# Side-chain replacements in a minibinder against proline dehydrogenase

The target is proline dehydrogenase from Actinomadura, possibly a single domain of it. Its binding site is helical and mixes nonpolar side chains with charged and polar ones.

Target sequence: MSFPWTNLITAGSTLIAALGGASLTALLSGRAESHRLAHERLMNRAHQRTEGYADFLRIAQADARLLGIAGFRFSHGVPDDEEAQKMIDEMSEIVVVFQGACARVEIVGSEAAASAARRVSEAAALVGQRLRISYLSGQPVDLDAGTAEHAELKRTIDQFSQLCRQELADAD

The starting binder has 67 residues in two helices joined by a loop: SVEEAKKEYEEALEKLDAYLKKFNKKVAETELNSAAGLLELIDDLEKLNKLFDKKWAAQKKLYRAEQ

Backbone model:
Amino acid sequence: MSFPWTNLITAGSTLIAALGGASLTALLSGRAESHRLAHERLMNRAHQRTEGYADFLRIAQADARLLGIAGFRFSHGVPDDEEAQKMIDEMSEIVVVFQGACARVEIVGSEAAASAARRVSEAAALVGQRLRISYLSGQPVDLDAGTAEHAELKRTIDQFSQLCRQELADAD
Amino acid sequence: SVEEAKKEYEEALEKLDAYLKKFNKKVAETELNSAAGLLELIDDLEKLNKLFDKKWAAQKKLYRAEQ
């Protein structure tokens, strides 16, 4: 019985779509970063804060989706070195952007928002660590444990979203 | 069955891909430095995450059916 990998190999295009395609490319290119920096010098504090929260949410959600795709793939068995390295390279690119988004929330955001962003970062690191351990040990990711850690990451992002809603409501 | 799980996965993937196309256009048109823009982004991300959850559930079901 042959496995219908053709339908799951379309997942490569789904992986790009899942990451928001052109949106991820723009985030990684540095063009959006250069434009944002110039804009910040001219904006007031409230606009800087709101933009920082929006950027963090877009990037954190993209990171969570990538980590979920990788976790599922690693639960099928550890990818060979070429496939694993490609996935690690993709994840490394978004980690840099994600770290910048966290730092911006620390600078422009409320103390509560900074704390919530750190919890997202910590949850994401645990998911990434499980992938790293799987690669180095040759043992596949346990699907149930990986799913639970990814669900916790999504919960921390939801908590950040809820905080944003509350802060905007309080500012009225 | 494997065929039922594959059909469910393909349907979930199609819905997700269709919504992602709309989402990418909307984000490109939305001003994200305003409260209204941020709230709209949060709402859109919640919907996107639900579609992703459905796709992941169907994908896991297909994987287990094929084992």
């Amino acid at each position: 019985m042959s496995f219908p990998w053709t339908n799951l190999i379309t997942a490569g295009s789904t992986l790009i779509a899942a990451l928001g395609g052109a949106s991820l490319t723009a985030l990684l290119s540095g063009r959006a970063e250069s434009h944002r920096l110039a804009h910040e010098r001219l904006m007031n504090r409230a606009h800087q804060r709101t933009e920082g929260y929006a950027d963090f949410l877009r990037i954190a959600q993209a990171d969570a989706r990538l980590l979920g795709i990788a976790g599922f793939r690693f639960s099928h068995g550890v990818p060979d070195d070429e496939e694993a390295q490609k996935m690690i390279d993709e994840m490394s690119e978004i980690v840099v952007v994600f770290q910048g988004a966290c730092a911006r929330v620390e600078i422009v955001g409320s103390e509560a928002a900074a704390s919530a962003a750190r919890r997202v970062s910590e949850a994401a690191a645990l998911v990434g660590q499980r992938l790293r351990i799987s690669y180095l040990s040759g043992q596949p990711v346990d699907l149930d444990a990986g799913t639970a850690e990814h669900a916790e990451l999504k919960r921390t992002i939801d908590q950040f979203s809820q905080l944003c809603r509350q802060e905007l409501a309080d500012a009225d | 069955s494997v065929e039922e799980a594959k059909k469910e996965y393909e349907e979930a993937l199609e819905k997700l891909d269709a919504y992602l196309k709309k989402f990418n256009k909307k984000v490109a048109e939305t001003e994200l430095n305003s409260a209204a823009g941020l709230l709209e982004l949060i709402d859109d991300l919640e919907k996107l995450n639900k579609l992703f959850d459905k796709k992941w559930a169907a994908q896991k079901k297909l994987y287990r059916a094929e084992q």

All structures and binding effects described here are computed rather than measured. Each variant makes one replacement in the current lead, the best binder design so far.

1. Leu45Gln replaces a second-helix leucine that rests against target Leu57 and Gln61. The variant is predicted to bind worse and is set aside. Gln45 cannot be placed reliably, but a polar amide probably suits this nonpolar contact poorly.

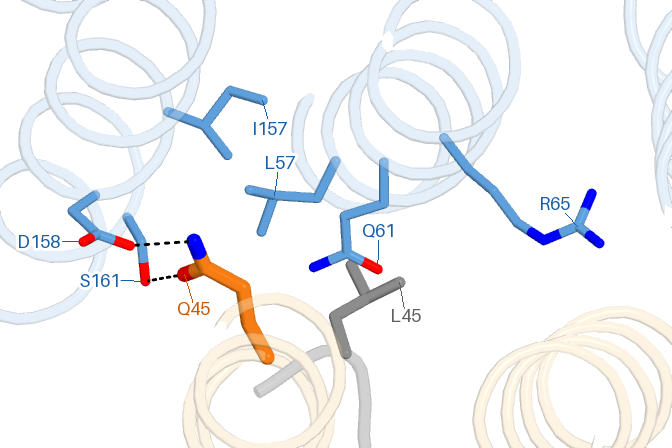
Leu45Gln near target Leu57 and Gln61, with the old side chain gray, the new one orange and target residues blue. These views use one predicted model apiece and draw its polar contacts as dashes; the text follows the consensus of the predictions, so the two can differ.

2. Leu20Tyr alters a first-helix residue with no consistent target contact. Introducing it is expected to leave binding about the same, so leucine stays. Tyr20 hydrogen-bonds to target Arg65, but the binder shifts and its Trp56 loses contact with target Gly68, possibly offsetting the new bond.

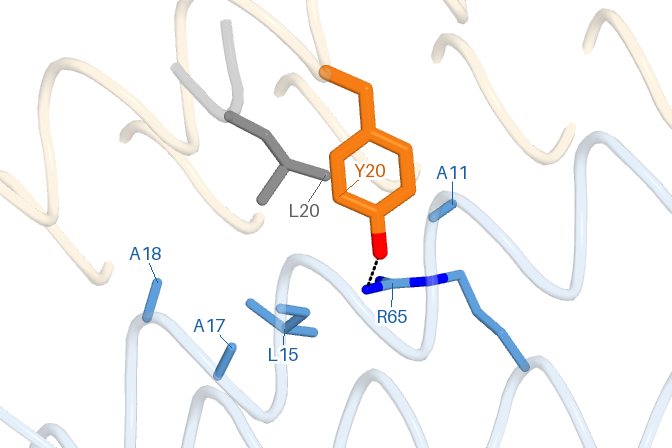
Leu20Tyr with target Leu15, Ala18 and Arg65.

3. Ser34Thr adds a methyl group to a loop residue that grazes target Thr50. The mutant is predicted to bind more avidly and becomes the current lead. Thr34 makes the same marginal contact, while the binder shifts, separating its Lys60 from target Leu143 and its Arg64 from target Asp144. These contacts do not explain the gain.

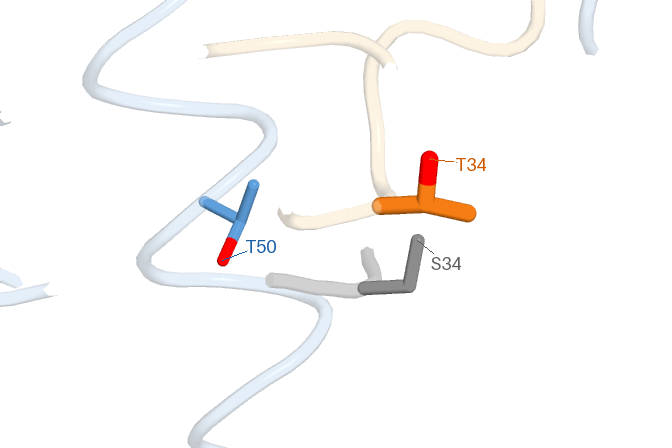
Ser34Thr beside target Thr50.

4. Leu20Phe replaces a leucine that now lies against target Leu15. It destabilizes the modelled complex and is dropped. Phe20 meets target Ala18 and Leu19 instead, which does not clearly explain the loss. Neither aromatic ring helps here, although the two are tested in different leads.

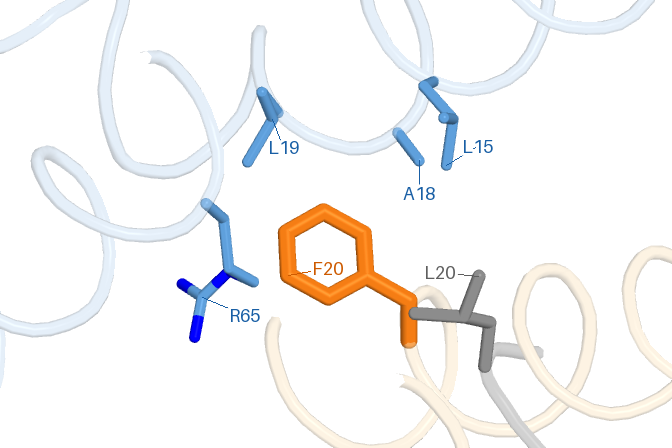
Leu20Phe with target Leu15, Ala18 and Leu19.

5. Leu45Ala shortens the side chain that contacts target Leu57 and Gln61. Predicted binding is far worse, and leucine is retained. The placement of Ala45 is uncertain, but together with the glutamine result, the loss suggests that this position needs both bulk and nonpolar character.

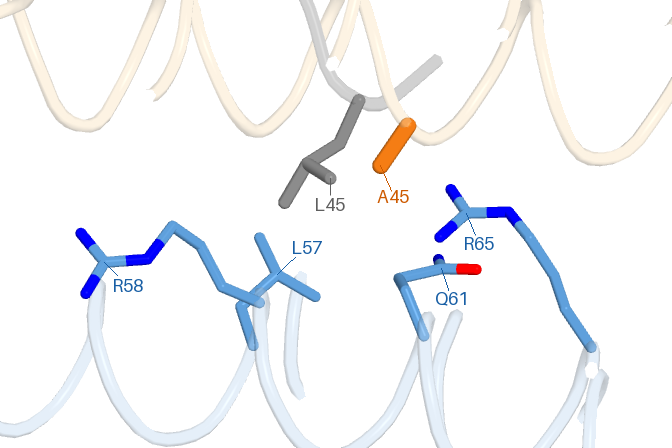
Leu45Ala with target Leu57, Arg58 and Gln61.

6. Leu13His changes a first-helix residue that makes no lasting contact with the target. Introducing it leaves computed binding essentially intact, and the current lead stands. His13 also fails to engage the target, which probably accounts for the indifference.

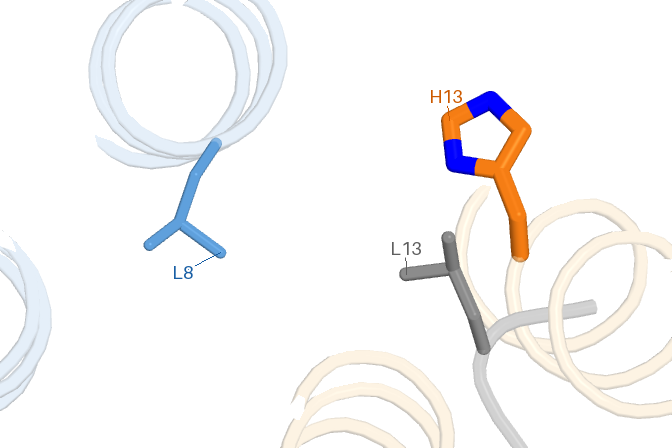
Leu13His near target Leu8.

7. Lys60Ile replaces a second-helix lysine lying against target Phe72. The mutant is expected to bind far more avidly and becomes the current lead. Ile60 only brushes target Phe72, Leu143 and Thr147, but the binder repositions. Its Leu20 and Trp56 reach target Gly20 and Thr147, respectively, and its Asn24 hydrogen-bonds to the backbone of target Leu19. Binder Leu32 loses target Arg58, and binder Asn49 loses its hydrogen bond to target Gln61. Removing a charge from a largely nonpolar patch may contribute, as may the new orientation.

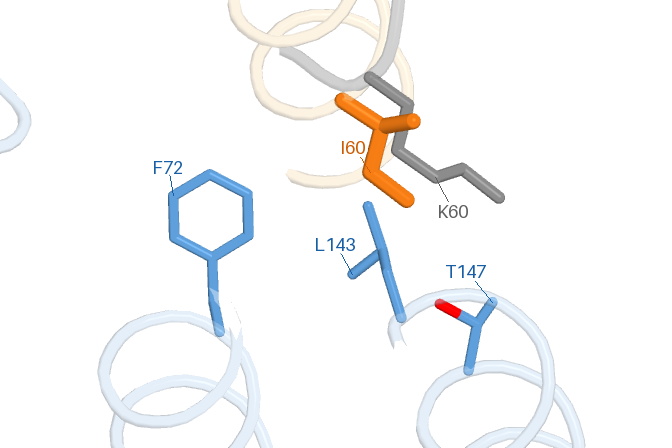
Lys60Ile with target Phe72, Leu143 and Thr147.

8. Phe52Glu puts an acid in place of a second-helix ring that leans on target Arg65. It stabilizes the modelled complex and is carried forward. Glu52 keeps that contact and adds a salt bridge to target Lys154, so charge pairing is the likely benefit. The three contacts just gained by binder Leu20, Asn24 and Trp56 disappear. Binder Trp56 now meets target Ile69, and binder Glu46 approaches the like-charged target Asp158.

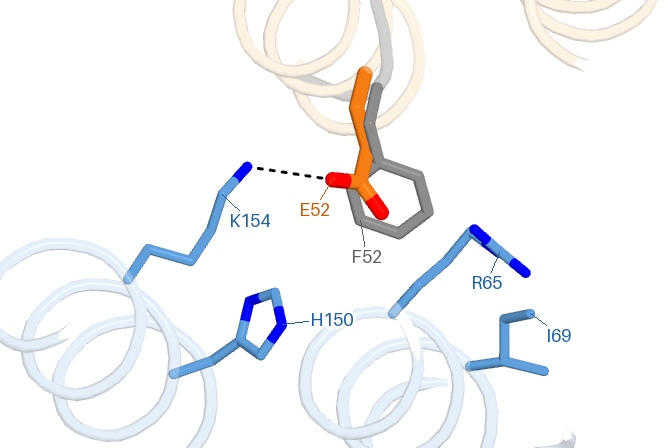
Phe52Glu with target Arg65, Ile69 and Lys154.

9. Leu38Phe enlarges a residue early in the second helix, seated among target Thr50, Tyr53, Ala54 and Leu168. The variant is predicted to bind far worse and is rejected. Phe38 keeps these neighbors and adds target Leu57 and Cys164, while binder Ile42 loses its hold on Leu57. The ring probably crowds a pocket that leucine already fills, so additional contacts need not mean a better fit.

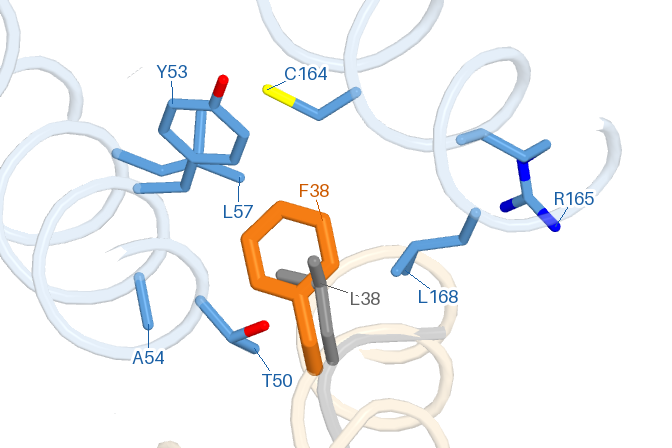
Leu38Phe among target Tyr53, Leu57, Cys164 and Leu168.

10. Lys22Ala trims a first-helix lysine with no persistent target partner. Introducing it is expected to leave binding much as it is, and it is not adopted. Ala22 has no partner either, consistent with a position outside the interface.

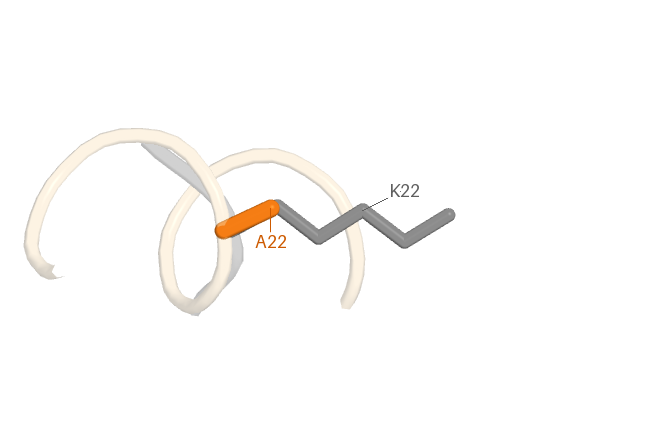
Lys22Ala, with no target residue near enough to draw.

11. Trp56Phe reduces a second-helix aromatic that covers target Gly68, Ile69 and Phe72. The mutant is predicted to bind about as well as the current lead, which keeps tryptophan. Phe56 holds Gly68 and Ile69 but loses Phe72, while binder Ile60 settles against target Leu143, perhaps compensating.

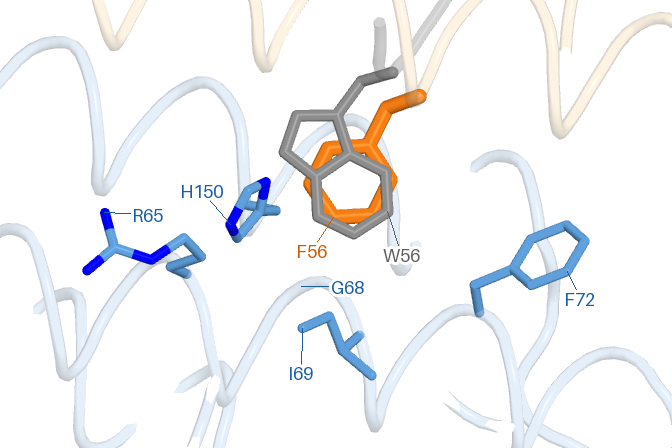
Trp56Phe with target Gly68, Ile69 and Phe72.

12. Glu46His replaces a second-helix acid that forms a salt bridge with target Arg165, hydrogen-bonds to target Gln162 and sits near target Asp158. The computed stability of the complex is about unchanged, and glutamate stays. His46 has no consistent contact, while binder Asn49 regains its hydrogen bond to target Gln61. That bond and relief of charge repulsion may balance the lost interactions.

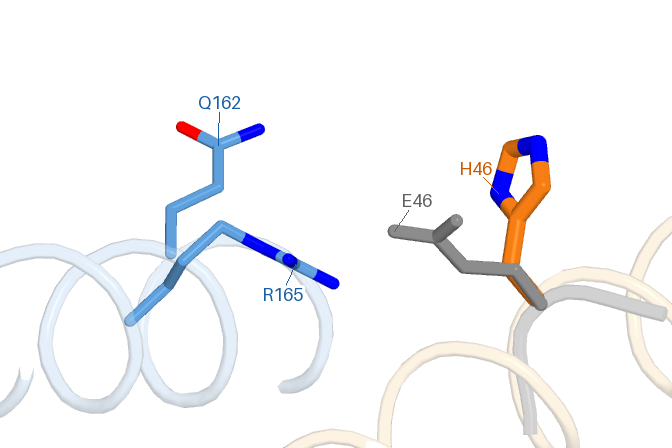
Glu46His with target Gln162 and Arg165.

13. Glu52Leu removes the acid that rests on target Arg65 and pairs with target Lys154. Predicted binding is worse, so glutamate remains. Leu52 preserves the Arg65 contact but cannot form the salt bridge. Both leucine and phenylalanine fall short of glutamate, supporting a role for the negative charge.

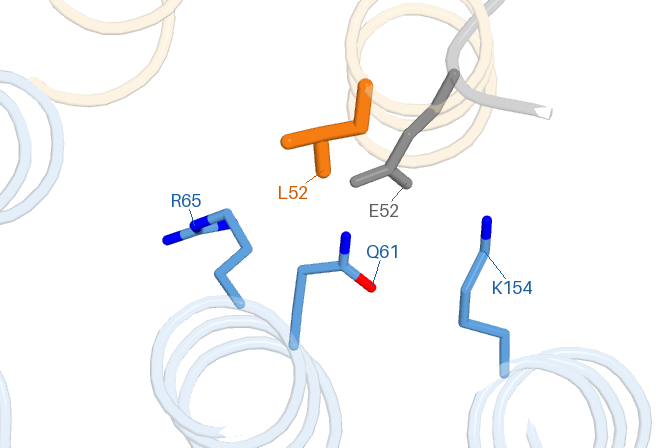
Glu52Leu with target Gln61, Arg65 and Lys154.

14. Gln59Tyr places a ring at a second-helix position that touches target Phe72. Introducing it lowers computed binding, and it is discarded. Tyr59 contacts target Trp5, Ile9, Phe72 and His76, hydrogen-bonding to the last. Binder Tyr9 and Leu62 also gain contacts near the target's N-terminus, but binder Tyr63 loses Phe72. Competition between the two tyrosines for that ring may outweigh the additions.

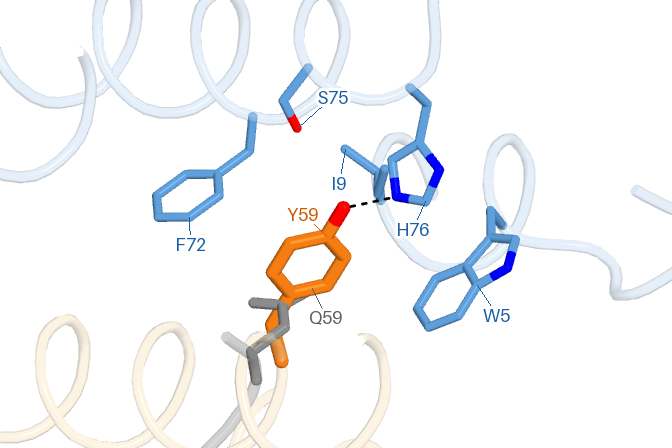
Gln59Tyr with target Trp5, Ile9, Phe72 and His76.

15. Arg64Trp replaces an arginine near the binder's C-terminus that, in the current lead, forms a salt bridge with target Asp144. The mutant is expected to bind much as the current lead does and is not kept. Trp64 lies against target Leu143, apparently trading an ion pair for a nonpolar contact of similar value.

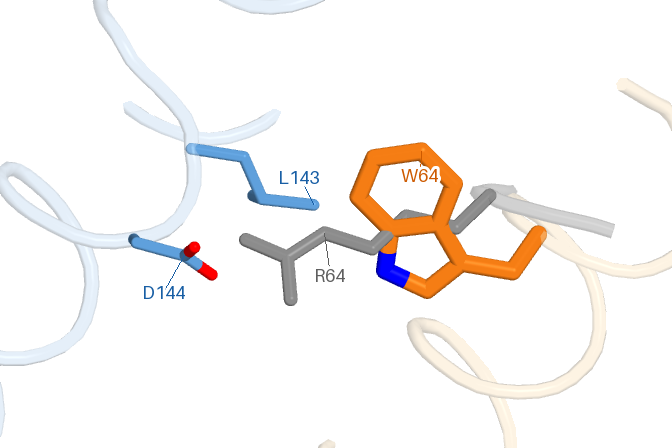
Arg64Trp with target Leu143 and Asp144.

16. Tyr63Trp enlarges a second-helix aromatic that contacts target Phe72, His76 and Leu143. The modelled complex is about equally stable, and tyrosine stays. Trp63 meets the same three residues, suggesting that either ring suits this surface.

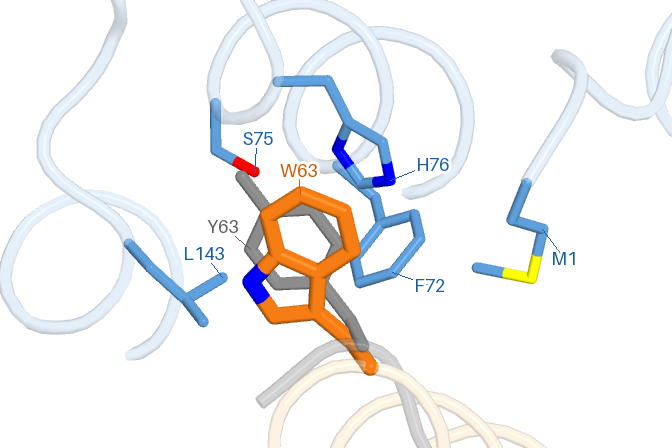
Tyr63Trp with target Phe72, His76 and Leu143.

The best design overall is Ser34Thr + Lys60Ile + Phe52Glu. It is predicted to bind far better than the starting design, and its interface is modelled with confidence.

Final sequence: SVEEAKKEYEEALEKLDAYLKKFNKKVAETELNTAAGLLELIDDLEKLNKLEDKKWAAQIKLYRAEQ

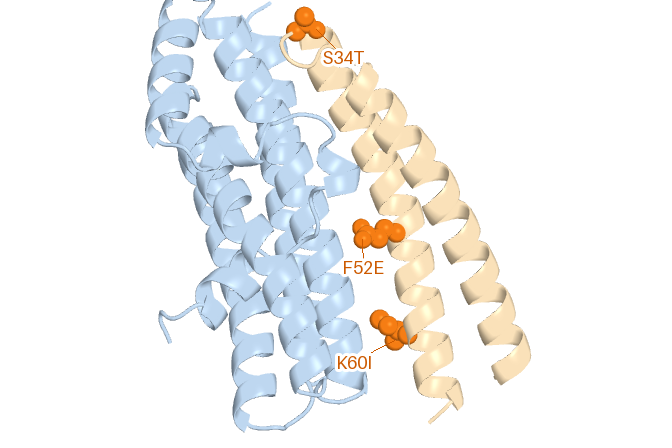
The final complex, with the target pale blue, the binder pale orange and the side chains that differ from the start as orange spheres.

The predictions favor an interface carried mainly by the binder's second helix, with leucine at positions 38 and 45. Binder Leu38 fits among target Thr50, Tyr53, Ala54 and Leu168, while binder Leu45 covers target Leu57 and Gln61. They also favor glutamate at 52, opposite target Lys154, isoleucine over lysine at 60, beside target Phe72, and threonine over serine at loop position 34. Binder Asp43 and Asp53 form further salt bridges to target Arg165 and Lys154, although no variant tests them.

Either aromatic tried at binder positions 56 and 63 is tolerated, as are the replacements at 13, 22, 46 and 64. The predictions disfavor a small or polar residue at 45, a nonpolar one at 52, phenylalanine at 20 or 38, and tyrosine at 59. On this target, matching side-chain size and charge to the local surface appears to matter more than adding contacts.